Designing an antibody Fv against a MafI family immunity protein

The target is a MafI family immunity protein from a viral metagenome.

Target sequence: MKVTNTDLLKNRYKYSIDILEQNIVENHLDEKILLATQKLTPEFCVKYILDLDIEGGGEESYIFDVCYILGFQKHITEKELMDLIST

Starting Fv, numbered sequentially along each chain: VH: EVQLVQSGAEVKKPGESLKISCKGSGYGVTVRSIGWVRQMPGKGLEWMGDIFLLFSDTYYSEKFKVQVTISADKSISTAYLQWSSLKASDTAMYYCARLYRVASRDLRYWGQGTLVTVSS VL: DIVMTQTPLSLSVTPGQPASISCRSSQSLLNNKGKSLLHWYLQKPGQSPQLLIYEASKRYEGVPDRFSGSGSGTDFTLKISRVEAEDVGVYYCMQTMTRTLTFGQGTKVEIK

Backbone model:
């Protein structure tokens, strides 16, 4: 099933993680739109959204840190995210 | 600092199995993907597939998805590339590389390569 | 799969002269955030590939400013303003617009 950013904006909490995963790269789904419209998992957030800037360099920092994600995804706890990235 | 260290060169016969490794170091290696790239003698670069280490989520090039298996052991930050039955046409240099950010996904850090020679 | 076509496939350059390598994609590499997901690599003789330019025009840290990238959409160019002996090797473009990654055929650069 093809899902676009327009579809996400029209359809809050509609798409399963499997569908979102099939589309995020191919259809360039926007991280902020995903956070604002869909119910995500800690794993999806760690894999696709969380910006740790761990290599450094000249790229602009994204604002998608742990606090930002938790502000949108109220069902996710800080512990769940931190436990994933500490292993 | 990010480093990828690959296992040593291999000389094999057709029909033998092989598993080569790519060990990543540096902060956050398990929350990124490691990809495998083949370079046949005198030829260009071919992306074979990648794996997100933390969850062992693999994605294969269609050309390679039935020819090789990509796997990982996150406890030692290591990705693997393996063949169940090598062919002479598998003779190549194999690189691992780490995809940088989700958005750009450029292959920013490369291992030193593992030369695999398959001859009768 | 997105086909990446490089021209020329081989280039002989007098030291100190400029060089230009073209990469064309079969589909647009411009994403919905305005980024062109085209990257340039150099593989020096006997070495692993190394990143030169990411997102069409951004120089990776430590890459000399004689290397520059330009273009958007489907047509991209890597330029070396003054070729040095250490610049010899094979240059590849590569796209990350799709989940399947694809490289160009490579452009071998030699000093004559």
């Amino acid at each position: 099933m093809k899902v676009t950013n327009t579809d996400l904006l029209k359809n809050r909490y509609k798409y399963s993680i499997d569908i979102l995963e099939q589309n995020i790269v191919e259809n360039h789904l926007d991280e902020k739109i995903l956070l604002a419209t869909q119910k995500l998992t800690p794993e999806f957030c760690v894999k696709y959204i969380l910006d740790l800037d761990i290599e450094g360099g000249g790229e602009e920092s994204y604002i998608f840190d742990v606090c930002y994600i938790l502000g949108f995804q109220k069902h996710i706890t800080e512990k769940e995210l931190m436990d994933l990235i500490s292993t | 600092e990010v480093q990828l260290v690959q296992s040593g060169a291999e000389v094999k016969k057709p029909g033998e199995s092989l598993k080569i490794s790519c060990k990543g170091s540096g902060y956050g290696v398990t929350v990124r993907s490691i990809g495998w790239v083949r370079q046949m003698p005198g030829k260009g670069l071919e992306w074979m597939g990648d794996i997100f280490l933390l969850f062992s989520d693999t994605y294969y090039s269609e050309k390679f998805k039935v020819q090789v298996t990509i796997s990982a052991d996150k406890s030692i930050s290591t990705a693997y590339l393996q063949w169940s039955s090598l062919k002479a046409s598998d003779t190549a240099m194999y690189y691992c590389a780490r995809l940088y950010r989700v958005a750009s996904r450029d292959l920013r850090y490369w291992g030193q390569g593992t030369l695999v020679t398959v001859s009768s | 799969d997105i086909v990446m076509t490089q021209t020329p496939l081989s280039l002989s350059v007098t030291p100190g002269q400029p060089a230009s390598i073209s990469c064309r994609s079969s589909q647009s590499l411009l994403n919905n955030k305005g980024k062109s997901l085209l990257h340039w690599y150099l593989q020096k003789p006997g070495q692993s590939p190394q990143l030169l330019i990411y997102e069409a025009s951004k120089r990776y840290e430590g890459v000399p400013d004689r290397f520059s990238g330009s273009g958007s959409g489907t047509d991209f160019t890597l330029k070396i303003s003054r070729v040095e002996a250490e610049d010899v090797g094979v240059y590849y473009c590569m796209q990350t617009m799709t989940r399947t990654l694809t490289f160009g055929q490579g452009t071998k650069v030699e000093i004559k």

All structures and binding outcomes described here are computed predictions, not measurements.

Round 1 introduces heavy-chain R32K into CDR-H1, and predicted affinity stays about the same. Arg32 rests against target Ile54, whereas the lysine forms a salt bridge with target Asp51. Elsewhere, heavy-chain Asp57 settles against target Lys47. The target loop around Asp51 is rich in acidic residues, which may be why either positive side chain is acceptable. The starting design remains the running best.

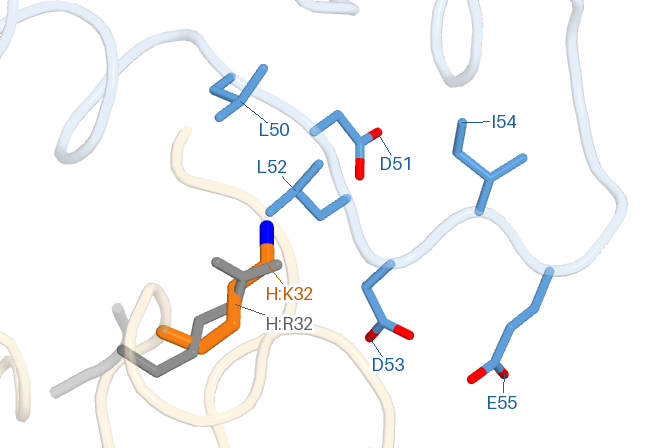
Heavy-chain R32K, with the old side chain in gray, the new one in orange, and target residues including Asp51, Ile54 and Glu55 in blue. Only one of the repeated predictions is pictured each time, with dashes for its possible hydrogen bonds; some don't hold up in repeat predictions, and the text doesn't count them.

Round 2 brings heavy-chain D57T+A103L: likely a poorer binder than the running best. Asp57, in CDR-H2, had formed a salt bridge with target Lys47, while Ala103, in CDR-H3, had no stable partner. The variant cannot be placed reliably on the target, so its contacts are unknown. Losing the charge pair is a plausible cost, but the leucine could also be responsible. Neither replacement is kept.

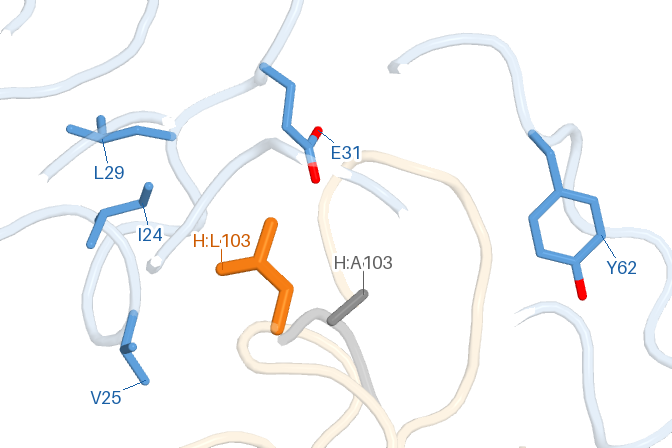
Heavy-chain A103L, with target Ile24, Val25, Leu29, Glu31 and Tyr62.

In round 3, heavy-chain Y100D+V102Y is predicted to be neutral for binding. Both positions lie in CDR-H3. Tyr100 had leaned on target Glu55, and the aspartate finds no lasting contact. Val102 had touched target Tyr48, and the larger tyrosine reaches target Ile24 and Val25 as well. The added hydrophobic contact may offset the loss at position 100, or both changes may matter little. The running best is unchanged.

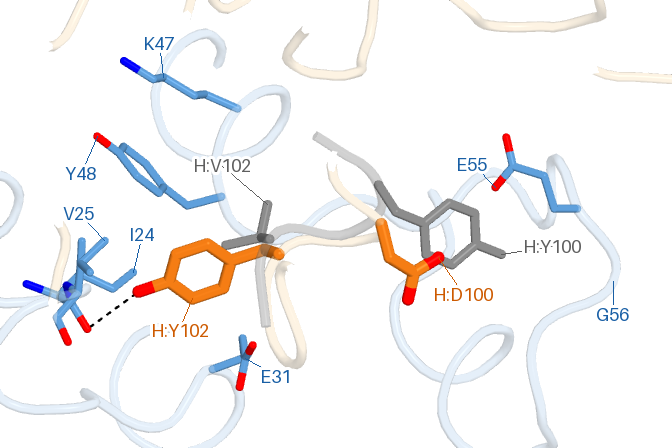
Heavy-chain Y100D+V102Y, with target residues including Ile24, Val25, Tyr48 and Glu55.

In round 4, the complex bearing heavy-chain S104R + light-chain M97Y is likely tighter than with the running best. Ser104, in CDR-H3, had no consistent partner, but the long, positive arginine forms salt bridges with target Glu59 and Glu60. In CDR-L3, Tyr97 does what the methionine did, lying against target His28 and hydrogen bonding to it through the backbone. Heavy-chain Arg32 also gains a salt bridge with target Glu55. Better charge pairing with the acidic loop is the natural explanation, although neither replacement is tested alone. Both are carried forward in the new running best.

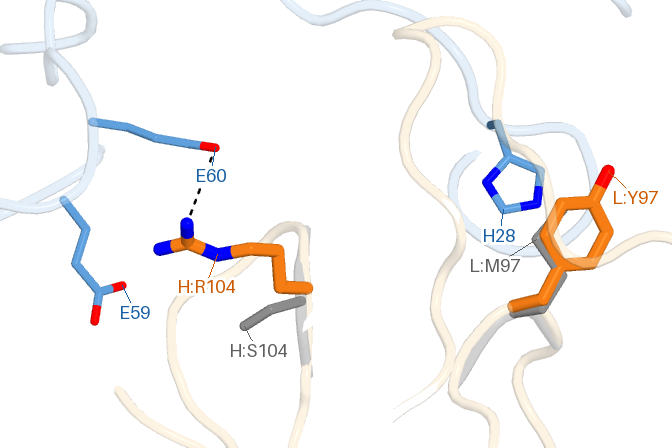
Heavy-chain S104R + light-chain M97Y, with target His28, Glu59 and Glu60.

Round 5 makes heavy-chain A103I, and the binder is expected to engage the target much as before. The alanine only grazed target Glu31, and the isoleucine holds no steady contact despite its size. Heavy-chain Arg101 gains a hydrogen bond to the backbone of target Ile49, while heavy-chain Arg32 loses its bonds to target Leu52 and Glu55. The extra bulk seems to find nothing to cover, and Ala103 stays.

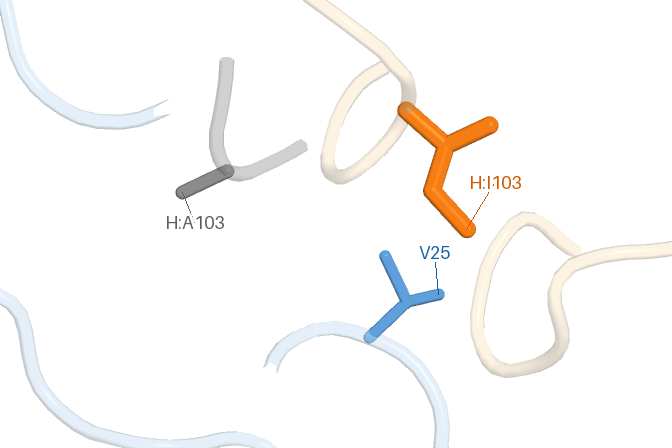
Heavy-chain A103I near target Val25, with the old binder laid onto the new pose.

Introducing heavy-chain D57Y in round 6 lowers predicted affinity. Asp57 sits near target Glu21, a like charge, but it also lies against target Lys47 and forms a salt bridge with it. The tyrosine only skims those residues, and the binder shifts on the target. The pairing with Lys47 appears to be worth more than relief from the nearby repulsion, a reading that also fits round 2. Asp57 is retained.

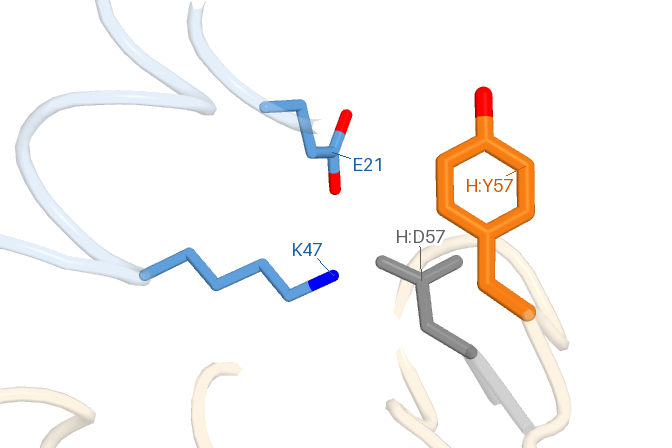
Heavy-chain D57Y, with target Glu21 and Lys47.

Round 7 tries heavy-chain L54I + light-chain N31G: likely a weaker binder than the running best. In CDR-H2, Leu54 lightly touched target Val46, Leu84 and Thr87, and the isoleucine sits more firmly on Leu84. In CDR-L1, glycine gives up the slight contact of Asn31 with target His28. The pose moves, and heavy-chain Arg32 leaves target Ile54. Isoleucine branches close to the backbone and glycine adds flexibility, so either could disturb its loop, but their effects cannot be separated. Both are dropped.

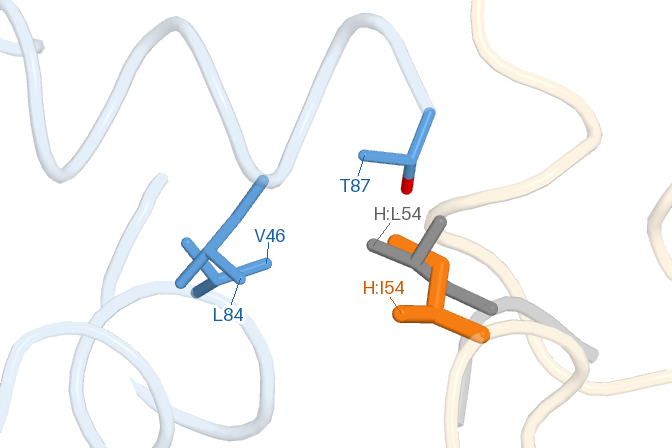
Heavy-chain L54I, with target Val46, Leu84 and Thr87.

In round 8, heavy-chain F52D is predicted to be unfavorable for binding. Phe52, in CDR-H2, lies against target Lys47. An aspartate might seem a good partner for a lysine, yet it hardly reaches this one and forms no salt bridge. The binder moves, and heavy-chain Arg32 loses its hold on target Leu52, Ile54 and Glu55. Lysine has a long hydrocarbon stem beneath its charge, and the ring probably covers that stem while heavy-chain Asp57 pairs with the tip. Phe52 stays.

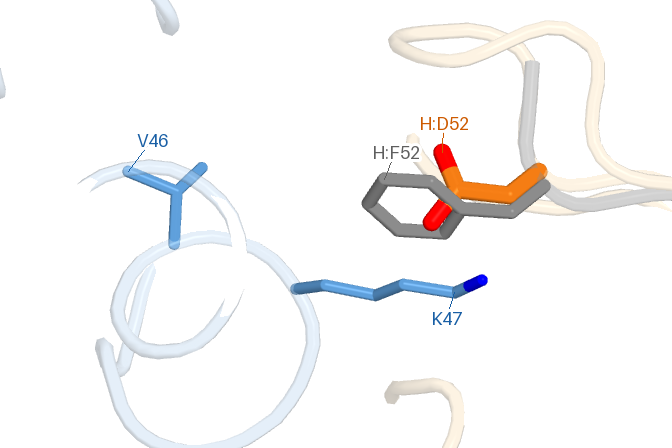
Heavy-chain F52D, with target Val46 and Lys47.

In round 9, the complex bearing heavy-chain G28Y is likely no different in strength from that of the running best. Gly28, in CDR-H1, scarcely met target Ile54, whereas the tyrosine covers both Leu52 and Ile54 of the target. However, heavy-chain Arg32 loses its own contact with Ile54. The ring may largely be taking over surface that the binder already used, and it is not adopted.

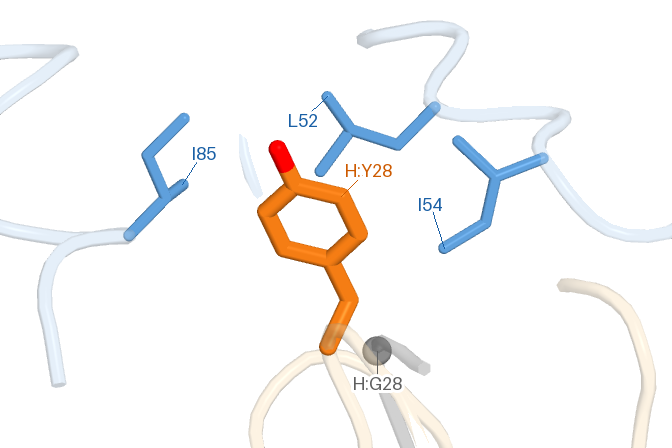
Heavy-chain G28Y, with target Leu52, Ile54 and Ile85.

Round 10 makes heavy-chain R32E+F55L, and the binder is now expected to bind less readily. Arg32 had hydrogen bonded to the backbone of target Leu52, rested on target Ile54 and paired with target Glu55. Glutamate does none of this and puts a negative charge beside target Asp53. Heavy-chain Arg98 loses its salt bridge with Glu55 too. In CDR-H2, Phe55 had spanned target Glu43, Lys47 and Leu84, while the leucine keeps only Glu43. Charge reversal and reduced coverage could each contribute, and neither replacement is kept.

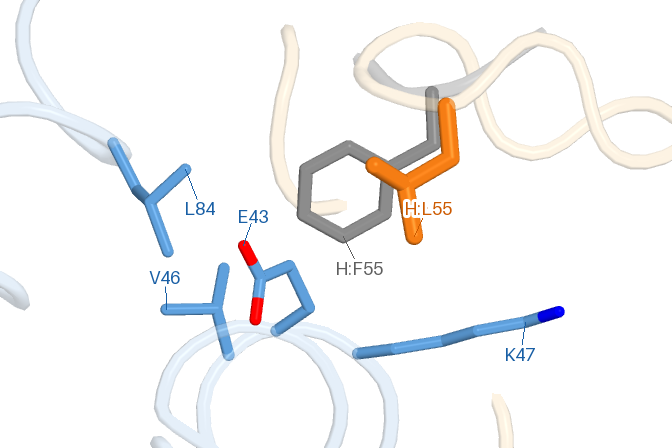
Heavy-chain F55L, with target Glu43, Val46, Lys47 and Leu84.

Introducing heavy-chain L54Y in round 11 reduces modelled affinity. The tyrosine presses on target Leu84, where the leucine only brushed that residue and target Val46 and Thr87. The pose changes, with heavy-chain Phe55 coming off target Lys47 and heavy-chain Arg32 off target Leu52 and Ile54. As in round 7, firmer contact at position 54 comes with a poorer result overall, suggesting that leucine's shape better suits the surrounding interface. Leu54 remains.

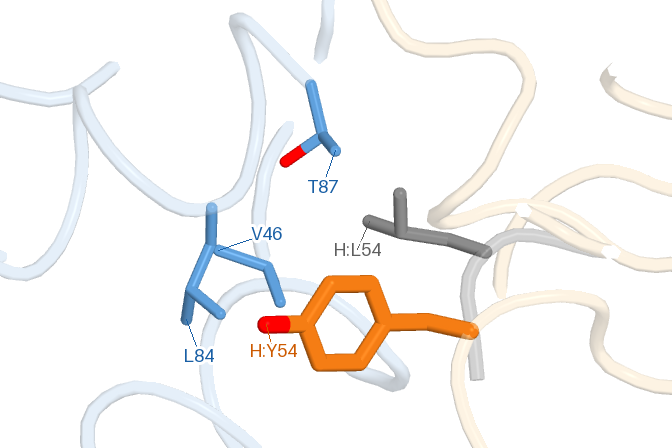
Heavy-chain L54Y, with target Val46, Leu84 and Thr87.

Round 12 tests heavy-chain F52N+D57Y: likely a far poorer binder than the running best. No dependable pose emerges, so the new side chains cannot be assigned contacts. The old ones both held target Lys47, Phe52 with its ring and Asp57 with its charge. D57Y was already unfavorable alone, and the larger drop here is consistent with removing both forms of support. The pair is discarded.

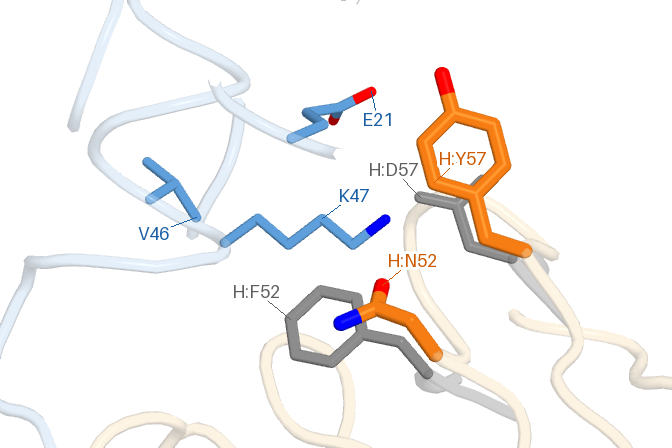
Heavy-chain F52N+D57Y, with target Glu21, Val46 and Lys47.

In round 13, light-chain T96S is computed to be neutral for binding. Neither threonine nor serine at this CDR-L3 position makes a persistent contact with the target. The change removes a methyl group and preserves the hydroxyl, apparently with little consequence for the interface. The running best keeps Thr96.

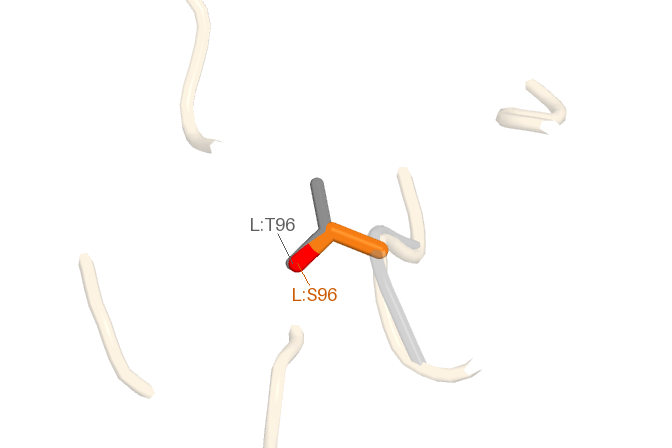
Light-chain T96S, with no target residue near enough to be drawn.

In round 14, the complex bearing heavy-chain Y100L is likely far tighter than with the running best. Tyr100 lay against target Glu55 and hydrogen bonded to target Glu59, and the leucine keeps only the Glu55 contact. The binder repositions, bringing heavy-chain Val2, a framework residue, onto target Ile54 and heavy-chain Tyr27 onto target Leu52 and Ile85. Heavy-chain Arg32 gives up its hydrogen bond to Leu52 and its contact with Ile54, and heavy-chain Phe55 leaves target Lys47.

A compact hydrophobic side chain may let the surfaces settle together better than a ring does. Several of the same rearrangements accompanied the losses in rounds 6 and 11, however, so the contacts do not fully explain the gain. Y100L joins the running best.

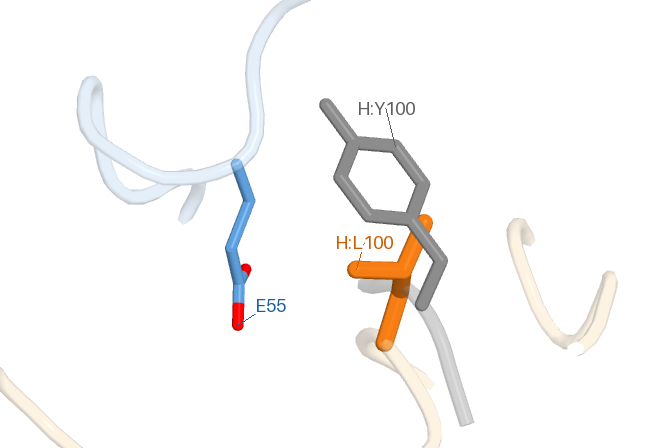
Heavy-chain Y100L beside target Glu55, with the old binder laid onto the new pose.

Round 15 makes heavy-chain L100F, and the binder is now predicted to bind far less readily. Phenylalanine still meets target Glu55, but the pose shifts again. Heavy-chain Val2 leaves target Ile54, heavy-chain Arg32 no longer lies against Glu55, and heavy-chain Arg101 leaves target Phe64. Since tyrosine and phenylalanine both fare much worse than leucine, the ring is a likelier obstacle than tyrosine's hydroxyl. Leu100 is retained.

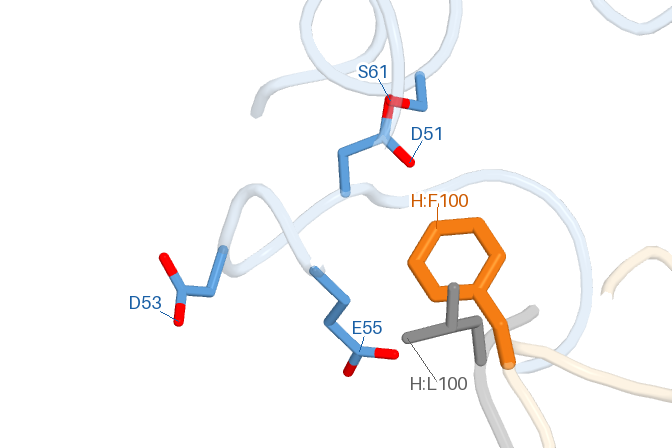
Heavy-chain L100F, with target Asp51, Asp53, Glu55 and Ser61.

Introducing heavy-chain R98H in round 16 sharply lowers predicted affinity. Arg98, at the base of CDR-H3, forms a salt bridge with target Glu55. Histidine is shorter and mostly uncharged at neutral pH, and it finds no stable partner. Heavy-chain Arg32 also loses its packing against Glu55, as do heavy-chain Arg101 against target Phe64 and light-chain Lys33 against target Asp30. The salt bridge may therefore steady a wider part of the interface. Arg98 stays.

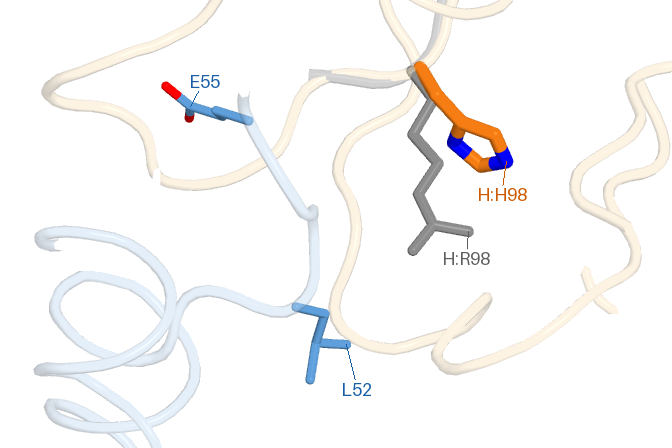
Heavy-chain R98H, with target Leu52 and Glu55.

The best design overall comes from round 14 and carries heavy-chain Y100L+S104R with light-chain M97Y. It is predicted to bind far better than the starting design, and its interface is modelled with confidence.

Final Fv: VH: EVQLVQSGAEVKKPGESLKISCKGSGYGVTVRSIGWVRQMPGKGLEWMGDIFLLFSDTYYSEKFKVQVTISADKSISTAYLQWSSLKASDTAMYYCARLLRVARRDLRYWGQGTLVTVSS VL: DIVMTQTPLSLSVTPGQPASISCRSSQSLLNNKGKSLLHWYLQKPGQSPQLLIYEASKRYEGVPDRFSGSGSGTDFTLKISRVEAEDVGVYYCMQTYTRTLTFGQGTKVEIK

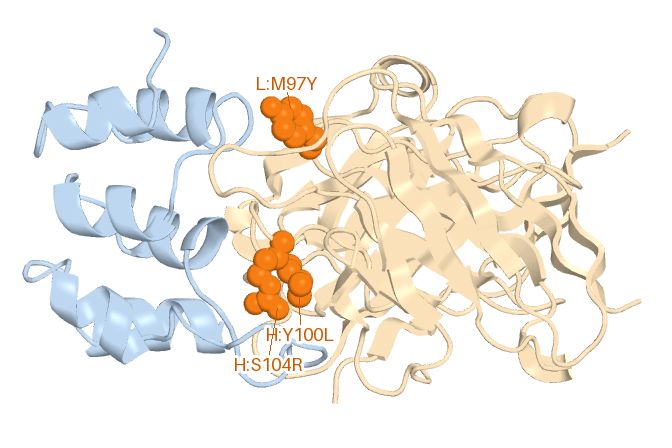
The whole final complex, with the target in pale blue, the binder in pale orange and the side chains that differ from the start as orange spheres.

Against this target, the predictions favor positive side chains facing the acidic loop from Asp51 to Glu60. In the final model, heavy-chain Arg32 and Arg98 pair with target Glu55, heavy-chain Arg101 with target Glu31 and Asp51, heavy-chain Arg104 with target Asp51 and Glu60, and heavy-chain Arg108 with target Glu60. Amid these charges, leucine is the preferred residue tried at heavy-chain position 100. Target Lys47 is best served by the ring of heavy-chain Phe52 together with the negative charge of heavy-chain Asp57. Heavy-chain Tyr27 and Leu54 cover hydrophobic surface around target Leu52, Leu84 and Ile85, while light-chain Asn31, Asn32 and Tyr97 surround target His28, though several of these contacts are never tested alone.

The predictions argue against an aromatic ring at heavy-chain position 100, tyrosine at heavy-chain position 54, and giving up heavy-chain Phe52, Asp57 or Arg98. With less certainty, they also disfavor a negative charge at heavy-chain position 32. Added bulk at heavy-chain positions 28 and 103 brings no predicted gain, so matching charge and shape appears to matter more here than simply enlarging side chains.